The target was a response regulatory domain-containing protein from Chloroflexota.

Target sequence: MEIVIVSPESRRRDNLISMLESIVPPSSIKMVELCGDVEKLANPANPAIVFIDYREPEKCIDKDISSLIMNHAIHYIVLLVSRNGPSAHFTHYSSCELIYDEISIEMLKHLLRNVQLKSN

Starting nanobody (VHH), numbered sequentially along the chain: EVQLVESGGGLVQPGGSLRLSCAASGFTISDANMAWFRQAPGKEREFVAESTVDGDTYYGASVVGRFTMSRDDSKNTVYLQMNSLRAEDTAVYYCAALIVGEGGYVKVYWGQGTLVTVSS

All structures and binding outcomes described here were computed, and none was measured in an assay.

## Design 1: positions 58 and 105

The binder received Tyr58 to His in CDR2 and Tyr105 to Asn in CDR3. Tyr58 had rested on the target's Gly85 and Pro86. Tyr105 had lain against the target's Glu97, Met107 and Leu111, hydrogen bonding to the Leu111 backbone.

The target was predicted to find this binder a looser partner, so the starting sequence remained the working design. No reliable pose emerged. Both replacements were smaller and may have covered less nonpolar surface, but their effects could not be separated.

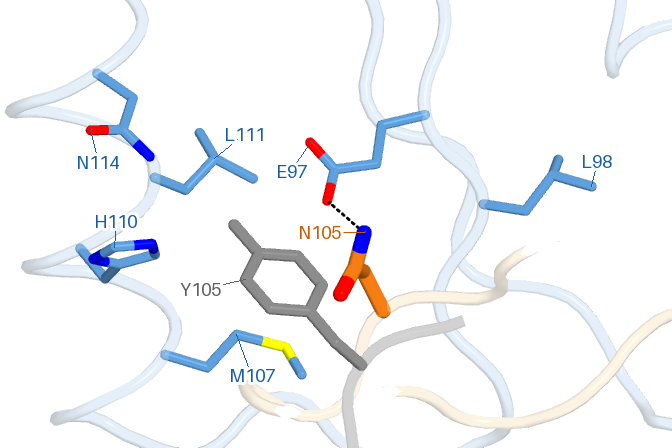
Tyr105 to Asn near the target's Glu97, Met107 and Leu111, with the old side chain gray, the new one orange and target residues blue. Dashes in these pictures mark polar contacts in a single prediction; the discussion ignores those that don't recur across predictions.

## Design 2: position 52

Thr52 to Leu changed a CDR2 residue that had packed against the target's loop residue Asn84.

Adding this substitution was expected to make binding weaker, and it was set aside. The complex could not be modelled with confidence, leaving no contacts to explain the result.

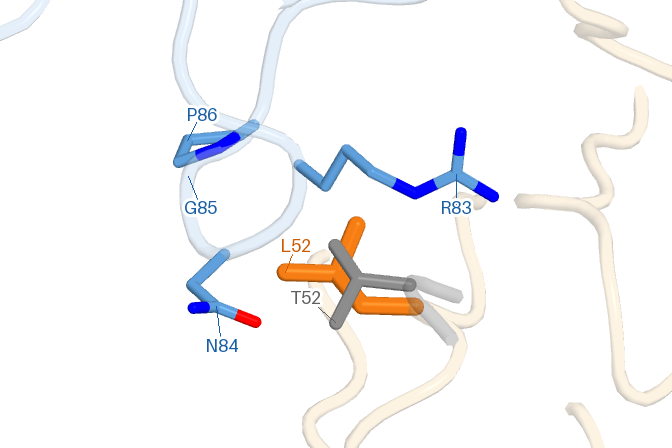
Thr52 to Leu beside the target's Asn84 and Gly85.

## Design 3: positions 54, 100 and 102

This design combined Asp54 to Ser in CDR2 with Val100 to Glu and Glu102 to Tyr in CDR3. Asp54 had touched the target's Asn84, Val100 had packed against its Arg83 and Tyr100, and Glu102 had only grazed its Met107.

Compared with the working design, these substitutions produced tighter predicted binding, and all were carried forward. Glu100 formed a salt bridge with the target's Arg83 while still touching the target's Tyr100. Ser54 added a hydrogen bond to the Asn84 backbone, and Tyr102 settled against Met107, although the binder's Asp31 lost its backbone hydrogen bond to Arg83. Pairing opposite charges and covering a methionine were both plausible benefits, but neither was tested alone.

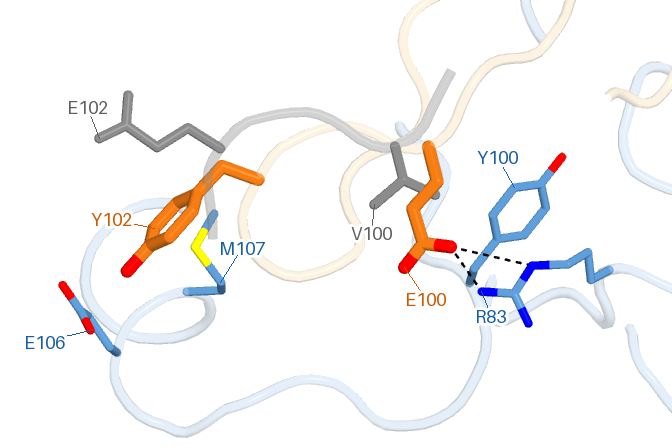
Val100 to Glu and Glu102 to Tyr with the target's Arg83, Tyr100 and Met107.

## Design 4: position 106

Val106 to Leu lengthened a CDR3 side chain that had packed against the target's Leu98 and Tyr100. The valine's backbone had also hydrogen bonded to that of Leu98, in a target strand.

Carrying this substitution, the binder was greatly impaired in predicted binding, and the working design kept valine. No dependable pose was found, so the cost of this conservative change went unexplained.

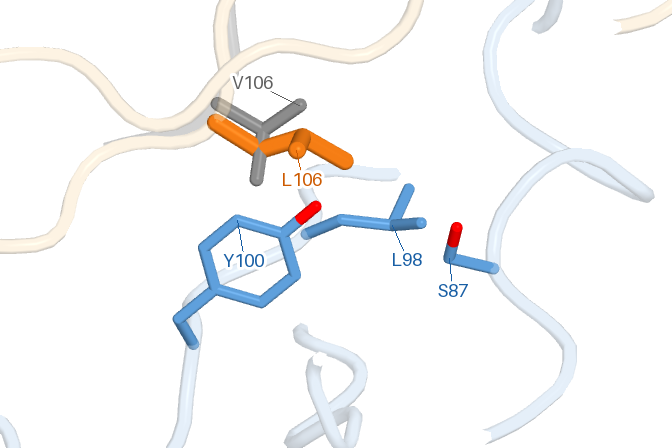
Val106 to Leu next to the target's Leu98 and Tyr100.

## Design 5: positions 50 and 104

Glu50 to Tyr in CDR2 was paired with Gly104 to Glu in CDR3. Glu50 had lain along the target's Pro86, Ser87 and Ala88, hydrogen bonding to the Ser87 side chain and the backbone of Ser87 and Ala88. Gly104 had made a backbone hydrogen bond with the target's Tyr100.

The target was expected to find this variant a much looser partner, and it was dropped. Its placement was uncertain. A carboxylate is well suited to accepting hydrogen bonds from a loop's backbone, so losing Glu50 may have mattered, as may losing the flexible glycine.

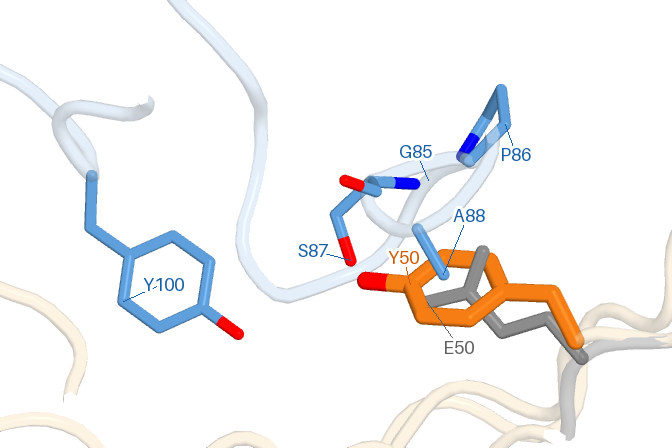
Glu50 to Tyr, laid onto the earlier design's pose, near the target's Pro86, Ser87 and Ala88.

## Design 6: positions 52 and 108

Thr52 to Leu returned, now with Val108 to Thr in CDR3. Thr52 had contacted the target's Asn84, and Val108 its Thr91.

Adding the pair was predicted to make binding tighter, and this became the working design. Leu52 reached the target's Gly85 as well as Asn84. Thr108, shaped like valine but bearing a hydroxyl, kept the Thr91 packing and added a hydrogen bond to it. The binder's Phe37 also gained contact with Thr91, while its Asn33 lost a hydrogen bond to Ser87, Ser54 lost its bond to Asn84, and Glu50 left Pro86.

Because Leu52 had fared poorly in design 2, either Thr108 or the substitutions from design 3 probably made the difference.

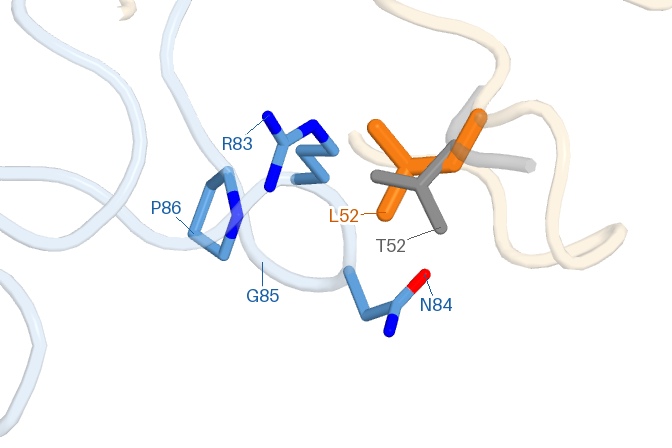
Thr52 to Leu alongside the target's Asn84, Gly85 and Pro86.

## Design 7: positions 33 and 108

The substitutions were Asn33 to Gln in CDR1 and Thr108 to His. Asn33 had hydrogen bonded to the target's Tyr100 and Arg83 backbone, and Thr108 had both touched and bonded to its Thr91.

Against the working design, this pair produced far looser predicted binding and was not kept. No trustworthy complex was obtained. Both replacements were polar but larger, so either might have misplaced a hydrogen bonding group.

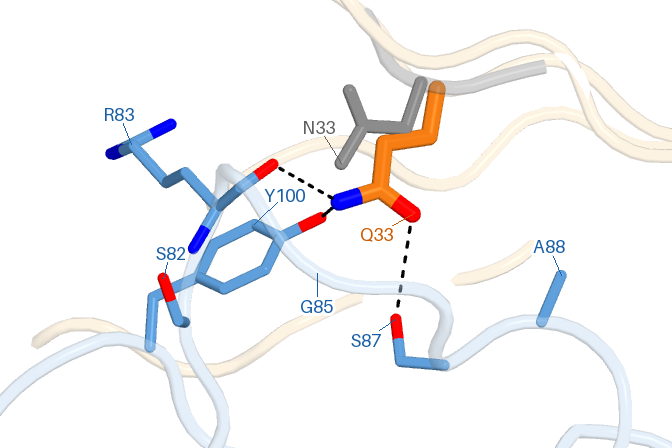
Asn33 to Gln among the target's Arg83, Ser87 and Tyr100.

## Design 8: position 101

Gly101 to Leu added a side chain at a CDR3 position that had made no consistent contact with the target.

With this substitution, the binder was improved in predicted binding, and it became the working design. Leu101 made no lasting contact either, and the binder's Glu50 lost its hydrogen bond to the target's Ser87 side chain. The contacts did not explain the gain, though leucine may have restricted CDR3 to a useful shape.

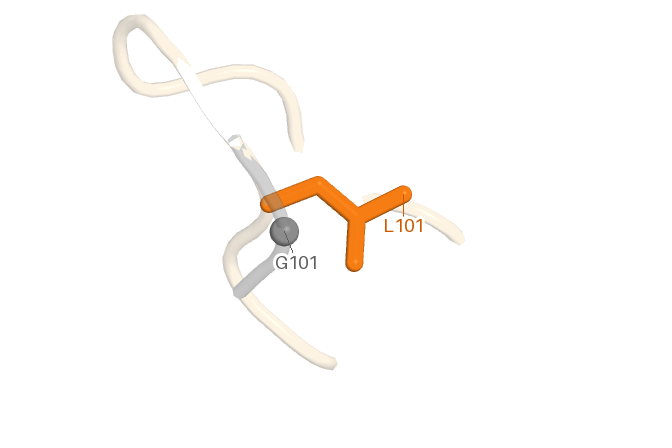
Gly101 to Leu, with no target residue near enough to be drawn.

## Design 9: position 50

Glu50 to Ile was tried alone. The glutamate had touched the target's Ala88 and hydrogen bonded to the backbone of Ser87 and Ala88.

The target was predicted to find this binder a far looser partner, so Glu50 stayed. The model gave no convincing pose. Isoleucine's side chain cannot accept hydrogen bonds, which suggested that the target's loop needed a polar partner here.

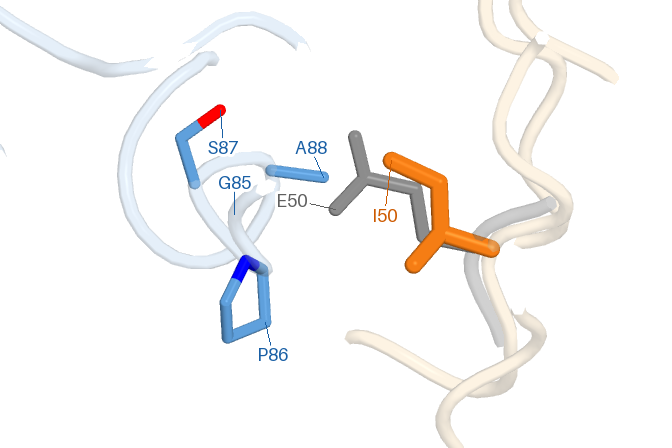
Glu50 to Ile facing the target's Ser87 and Ala88.

## Design 10: positions 50, 104 and 105

Glu50 to Met, Gly104 to Ile and Tyr105 to Leu were made together. Glu50 had held the target's backbone at Ser87 and Ala88, and Gly104 at Tyr100. Tyr105 had bonded to the target's Glu97 and packed against Glu97, Ile99 and Met107.

Adding these was expected to make binding much weaker, and none was retained. The binding arrangement was unresolved. Loss of the carboxylate might have sufficed, as in design 9, but the tyrosine's hydroxyl and glycine's flexibility went too.

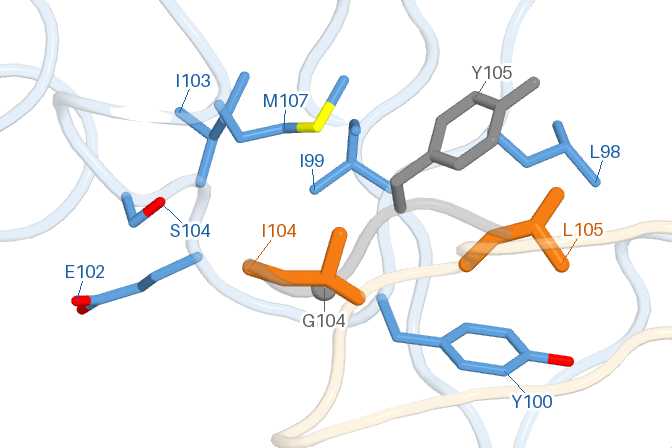
Tyr105 to Leu and Gly104 to Ile, laid onto the earlier design's pose, near the target's Ile99, Tyr100 and Met107.

## Design 11: positions 35, 58 and 104

Ala35 to Leu in CDR1 accompanied Tyr58 to Trp and Gly104 to Asp. Ala35 had just brushed the target's Ala88, Tyr58 had rested on its Pro86, and Gly104 had bonded to its Tyr100 backbone.

Relative to the working design, the set produced much looser predicted binding and was discarded. No pose could be assigned confidently. Every substitution added bulk, so crowding was possible, but no single one could be blamed.

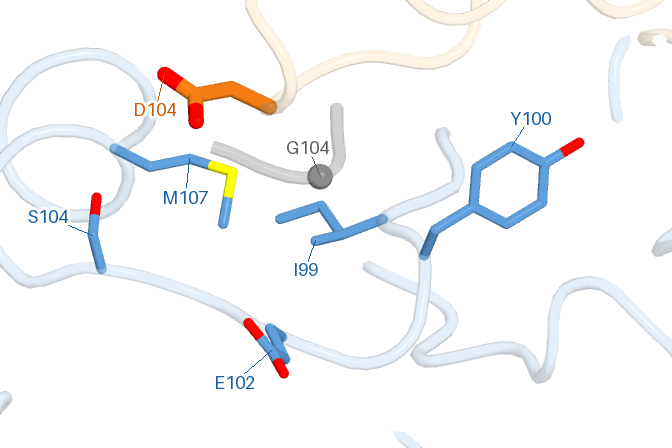
Gly104 to Asp near the target's Ile99, Tyr100 and Glu102.

## Design 12: positions 50, 104 and 108

This design carried Glu50 to Val, Gly104 to Tyr and Thr108 to His. The old residues had hydrogen bonded to the target's Ser87 and Ala88, Tyr100, and Thr91, respectively.

The binder was severely impaired in predicted binding, and the working design stood. Without a credible pose the cause stayed open, although valine, like isoleucine, could not have supplied Glu50's hydrogen bonds.

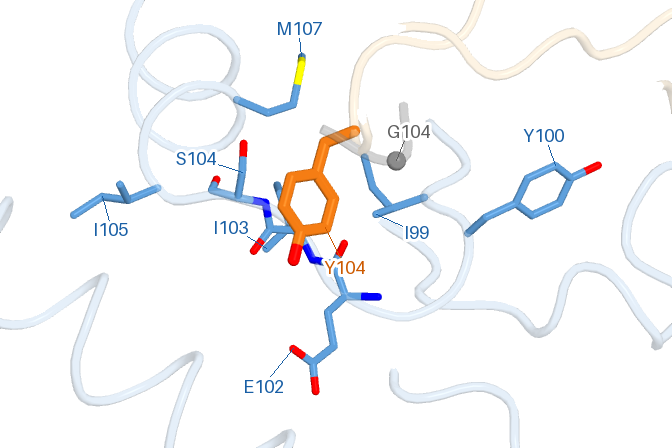
Gly104 to Tyr, laid onto the earlier design's pose, by the target's Ile99, Tyr100 and Met107.

## Design 13: position 98

Leu98 to Val shortened a binder CDR3 residue that had packed against the target's Ala88.

The target was expected to find this a much looser partner, and leucine was retained. Val98 only skimmed the target's Ser87, Ala88 and Leu98. The binder's Asn33 traded its bonds to Arg83 and Tyr100 for one to Ser87, Glu50 regained contact with Ser87, and Tyr105 lost Ile99. Valine was probably too short to fill the space against the target's loop.

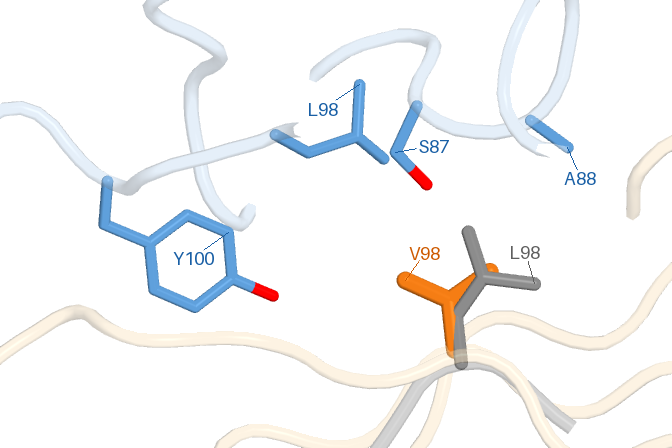
The binder's Leu98 to Val with the target's Ser87, Ala88 and Leu98.

## Design 14: position 106

Val106 to Leu was tried again, on a binder that now held Leu52, Leu101 and Thr108. Val106 had packed against the target's Leu98, Ile99 and Tyr100 and shared a backbone hydrogen bond with Leu98.

Adding the substitution was predicted to make binding tighter, and it joined the working design. Leu106 kept the backbone bond and the packing on Leu98 and Tyr100, though both it and Tyr105 lost Ile99. The binder's framework Glu44 gained a hydrogen bond to the target's Tyr93. Glu50 bonded to the Ser87 side chain, and Asn33 switched to Ser87 from Arg83 and Tyr100.

The reversal from design 4 suggested that the intervening substitutions had changed how leucine fitted. Its own contacts did not account for the gain.

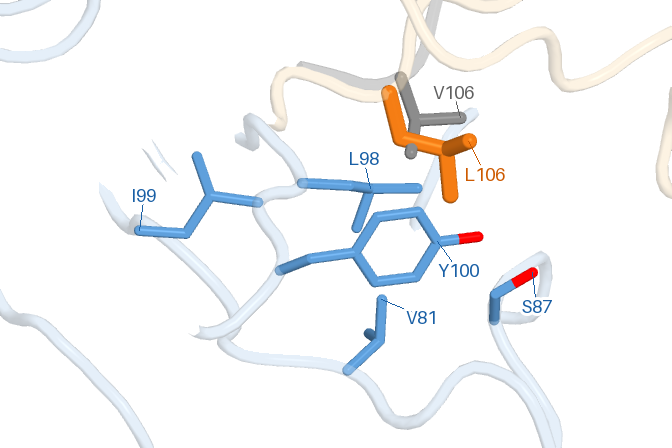
Val106 to Leu beside the target's Leu98, Ile99 and Tyr100.

## Design 15: position 28

Thr28 to Ser removed a methyl group from a CDR1 residue that had no persistent contact with the target.

Compared with the working design, it produced roughly equivalent predicted binding and was not adopted. Ser28 also stayed clear of the target, which probably explained the indifference.

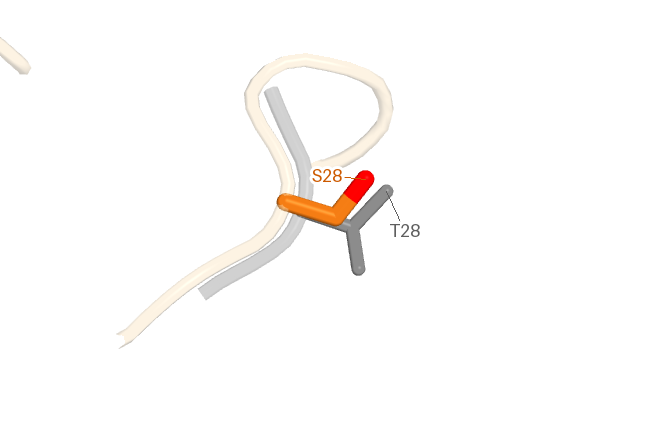
Thr28 to Ser, with no target residue within drawing range.

## Design 16: positions 33 and 52

Asn33 to Phe was combined with Leu52 to Tyr. Asn33 had hydrogen bonded to the target's Ser87, and Leu52 had covered its Asn84 and Gly85.

Carrying both, the binder was strongly impaired in predicted binding, and neither was kept. The model could not place it reliably. The aromatic rings may have crowded the target's loop, and phenylalanine could not replace asparagine's hydrogen bond.

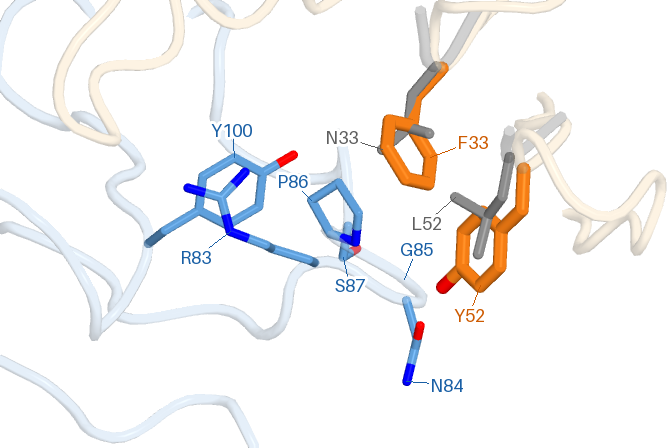
Leu52 to Tyr and Asn33 to Phe around the target's Asn84, Gly85 and Ser87.

## Design 17: positions 102, 104 and 105

CDR3 received Tyr102 to Leu, Gly104 to Phe and Tyr105 to Gln. Tyr102 had lightly touched the target's Met107, and Gly104 had bonded to its Tyr100 backbone. Tyr105 had bonded to the target's Glu97 and packed against Glu97, Met107 and Leu111.

The target was predicted to find this a far looser partner, and the working design was unchanged. Leu102 still only grazed Met107. Phe104 kept the backbone bond and packed against the target's Ile99, Ile103 and Met107. Gln105 kept the Glu97 bond but lost the tyrosine's packing, and the binder's Gly103 lost its backbone bond to the target's Ser104. Those losses may have outweighed the new packing.

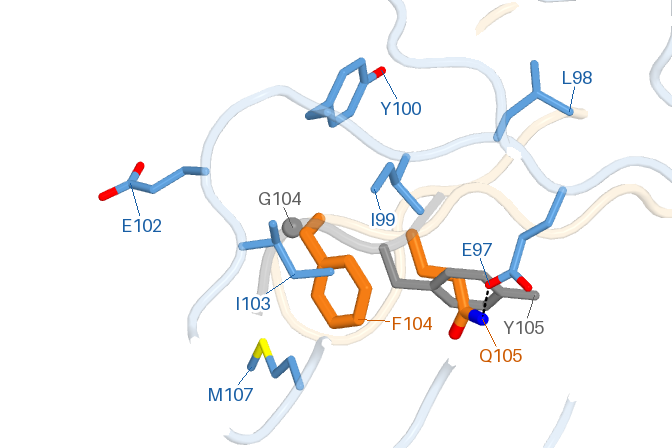
Gly104 to Phe and Tyr105 to Gln with the target's Glu97, Ile99, Ile103 and Met107.

## What the predictions favored

Design 14 was the best overall, with far better predicted binding than the start and a moderately confident interface. It carried Thr52 to Leu, Asp54 to Ser, Val100 to Glu, Gly101 to Leu, Glu102 to Tyr, Val106 to Leu and Val108 to Thr.

Final sequence: EVQLVESGGGLVQPGGSLRLSCAASGFTISDANMAWFRQAPGKEREFVAESLVSGDTYYGASVVGRFTMSRDDSKNTVYLQMNSLRAEDTAVYYCAALIELYGGYLKTYWGQGTLVTVSS

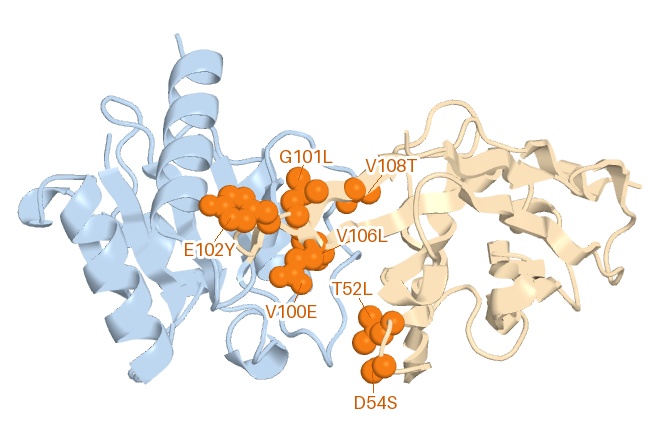
The whole final complex, with the target pale blue, the binder pale orange and side chains differing from the start as orange spheres.

Along the target's loop from Arg83 to Tyr93, the predictions most clearly favored the binder's Glu50 as a hydrogen bond acceptor and its Leu98 as nonpolar filling against Ser87 and Ala88. The best design also set an acidic Glu100 against Arg83, small polar Asn33 and Thr108 against Ser87 and Thr91, and Leu52 and Tyr58 over Asn84 to Pro86. Its framework Phe37, Arg45, Phe47 and Trp110 covered the stretch from Ala88 to His92.

Along the target's strand and nearby helical residues, the models favored backbone hydrogen bonds from the binder's Gly103, Gly104 and Leu106, with Tyr105 supplying both a hydroxyl for Glu97 and a ring for Met107 and Leu111. Leu101 helped without steady contact, and leucine at binder positions 52 and 106 was favored only alongside other substitutions.

The changes to avoid, by these predictions, were a nonpolar residue at binder position 50 and a shorter one at 98. Replacing Asn33, Tyr58, Gly104 or Tyr105, or putting histidine at 108, was also disfavored, though only ever in combination with other changes.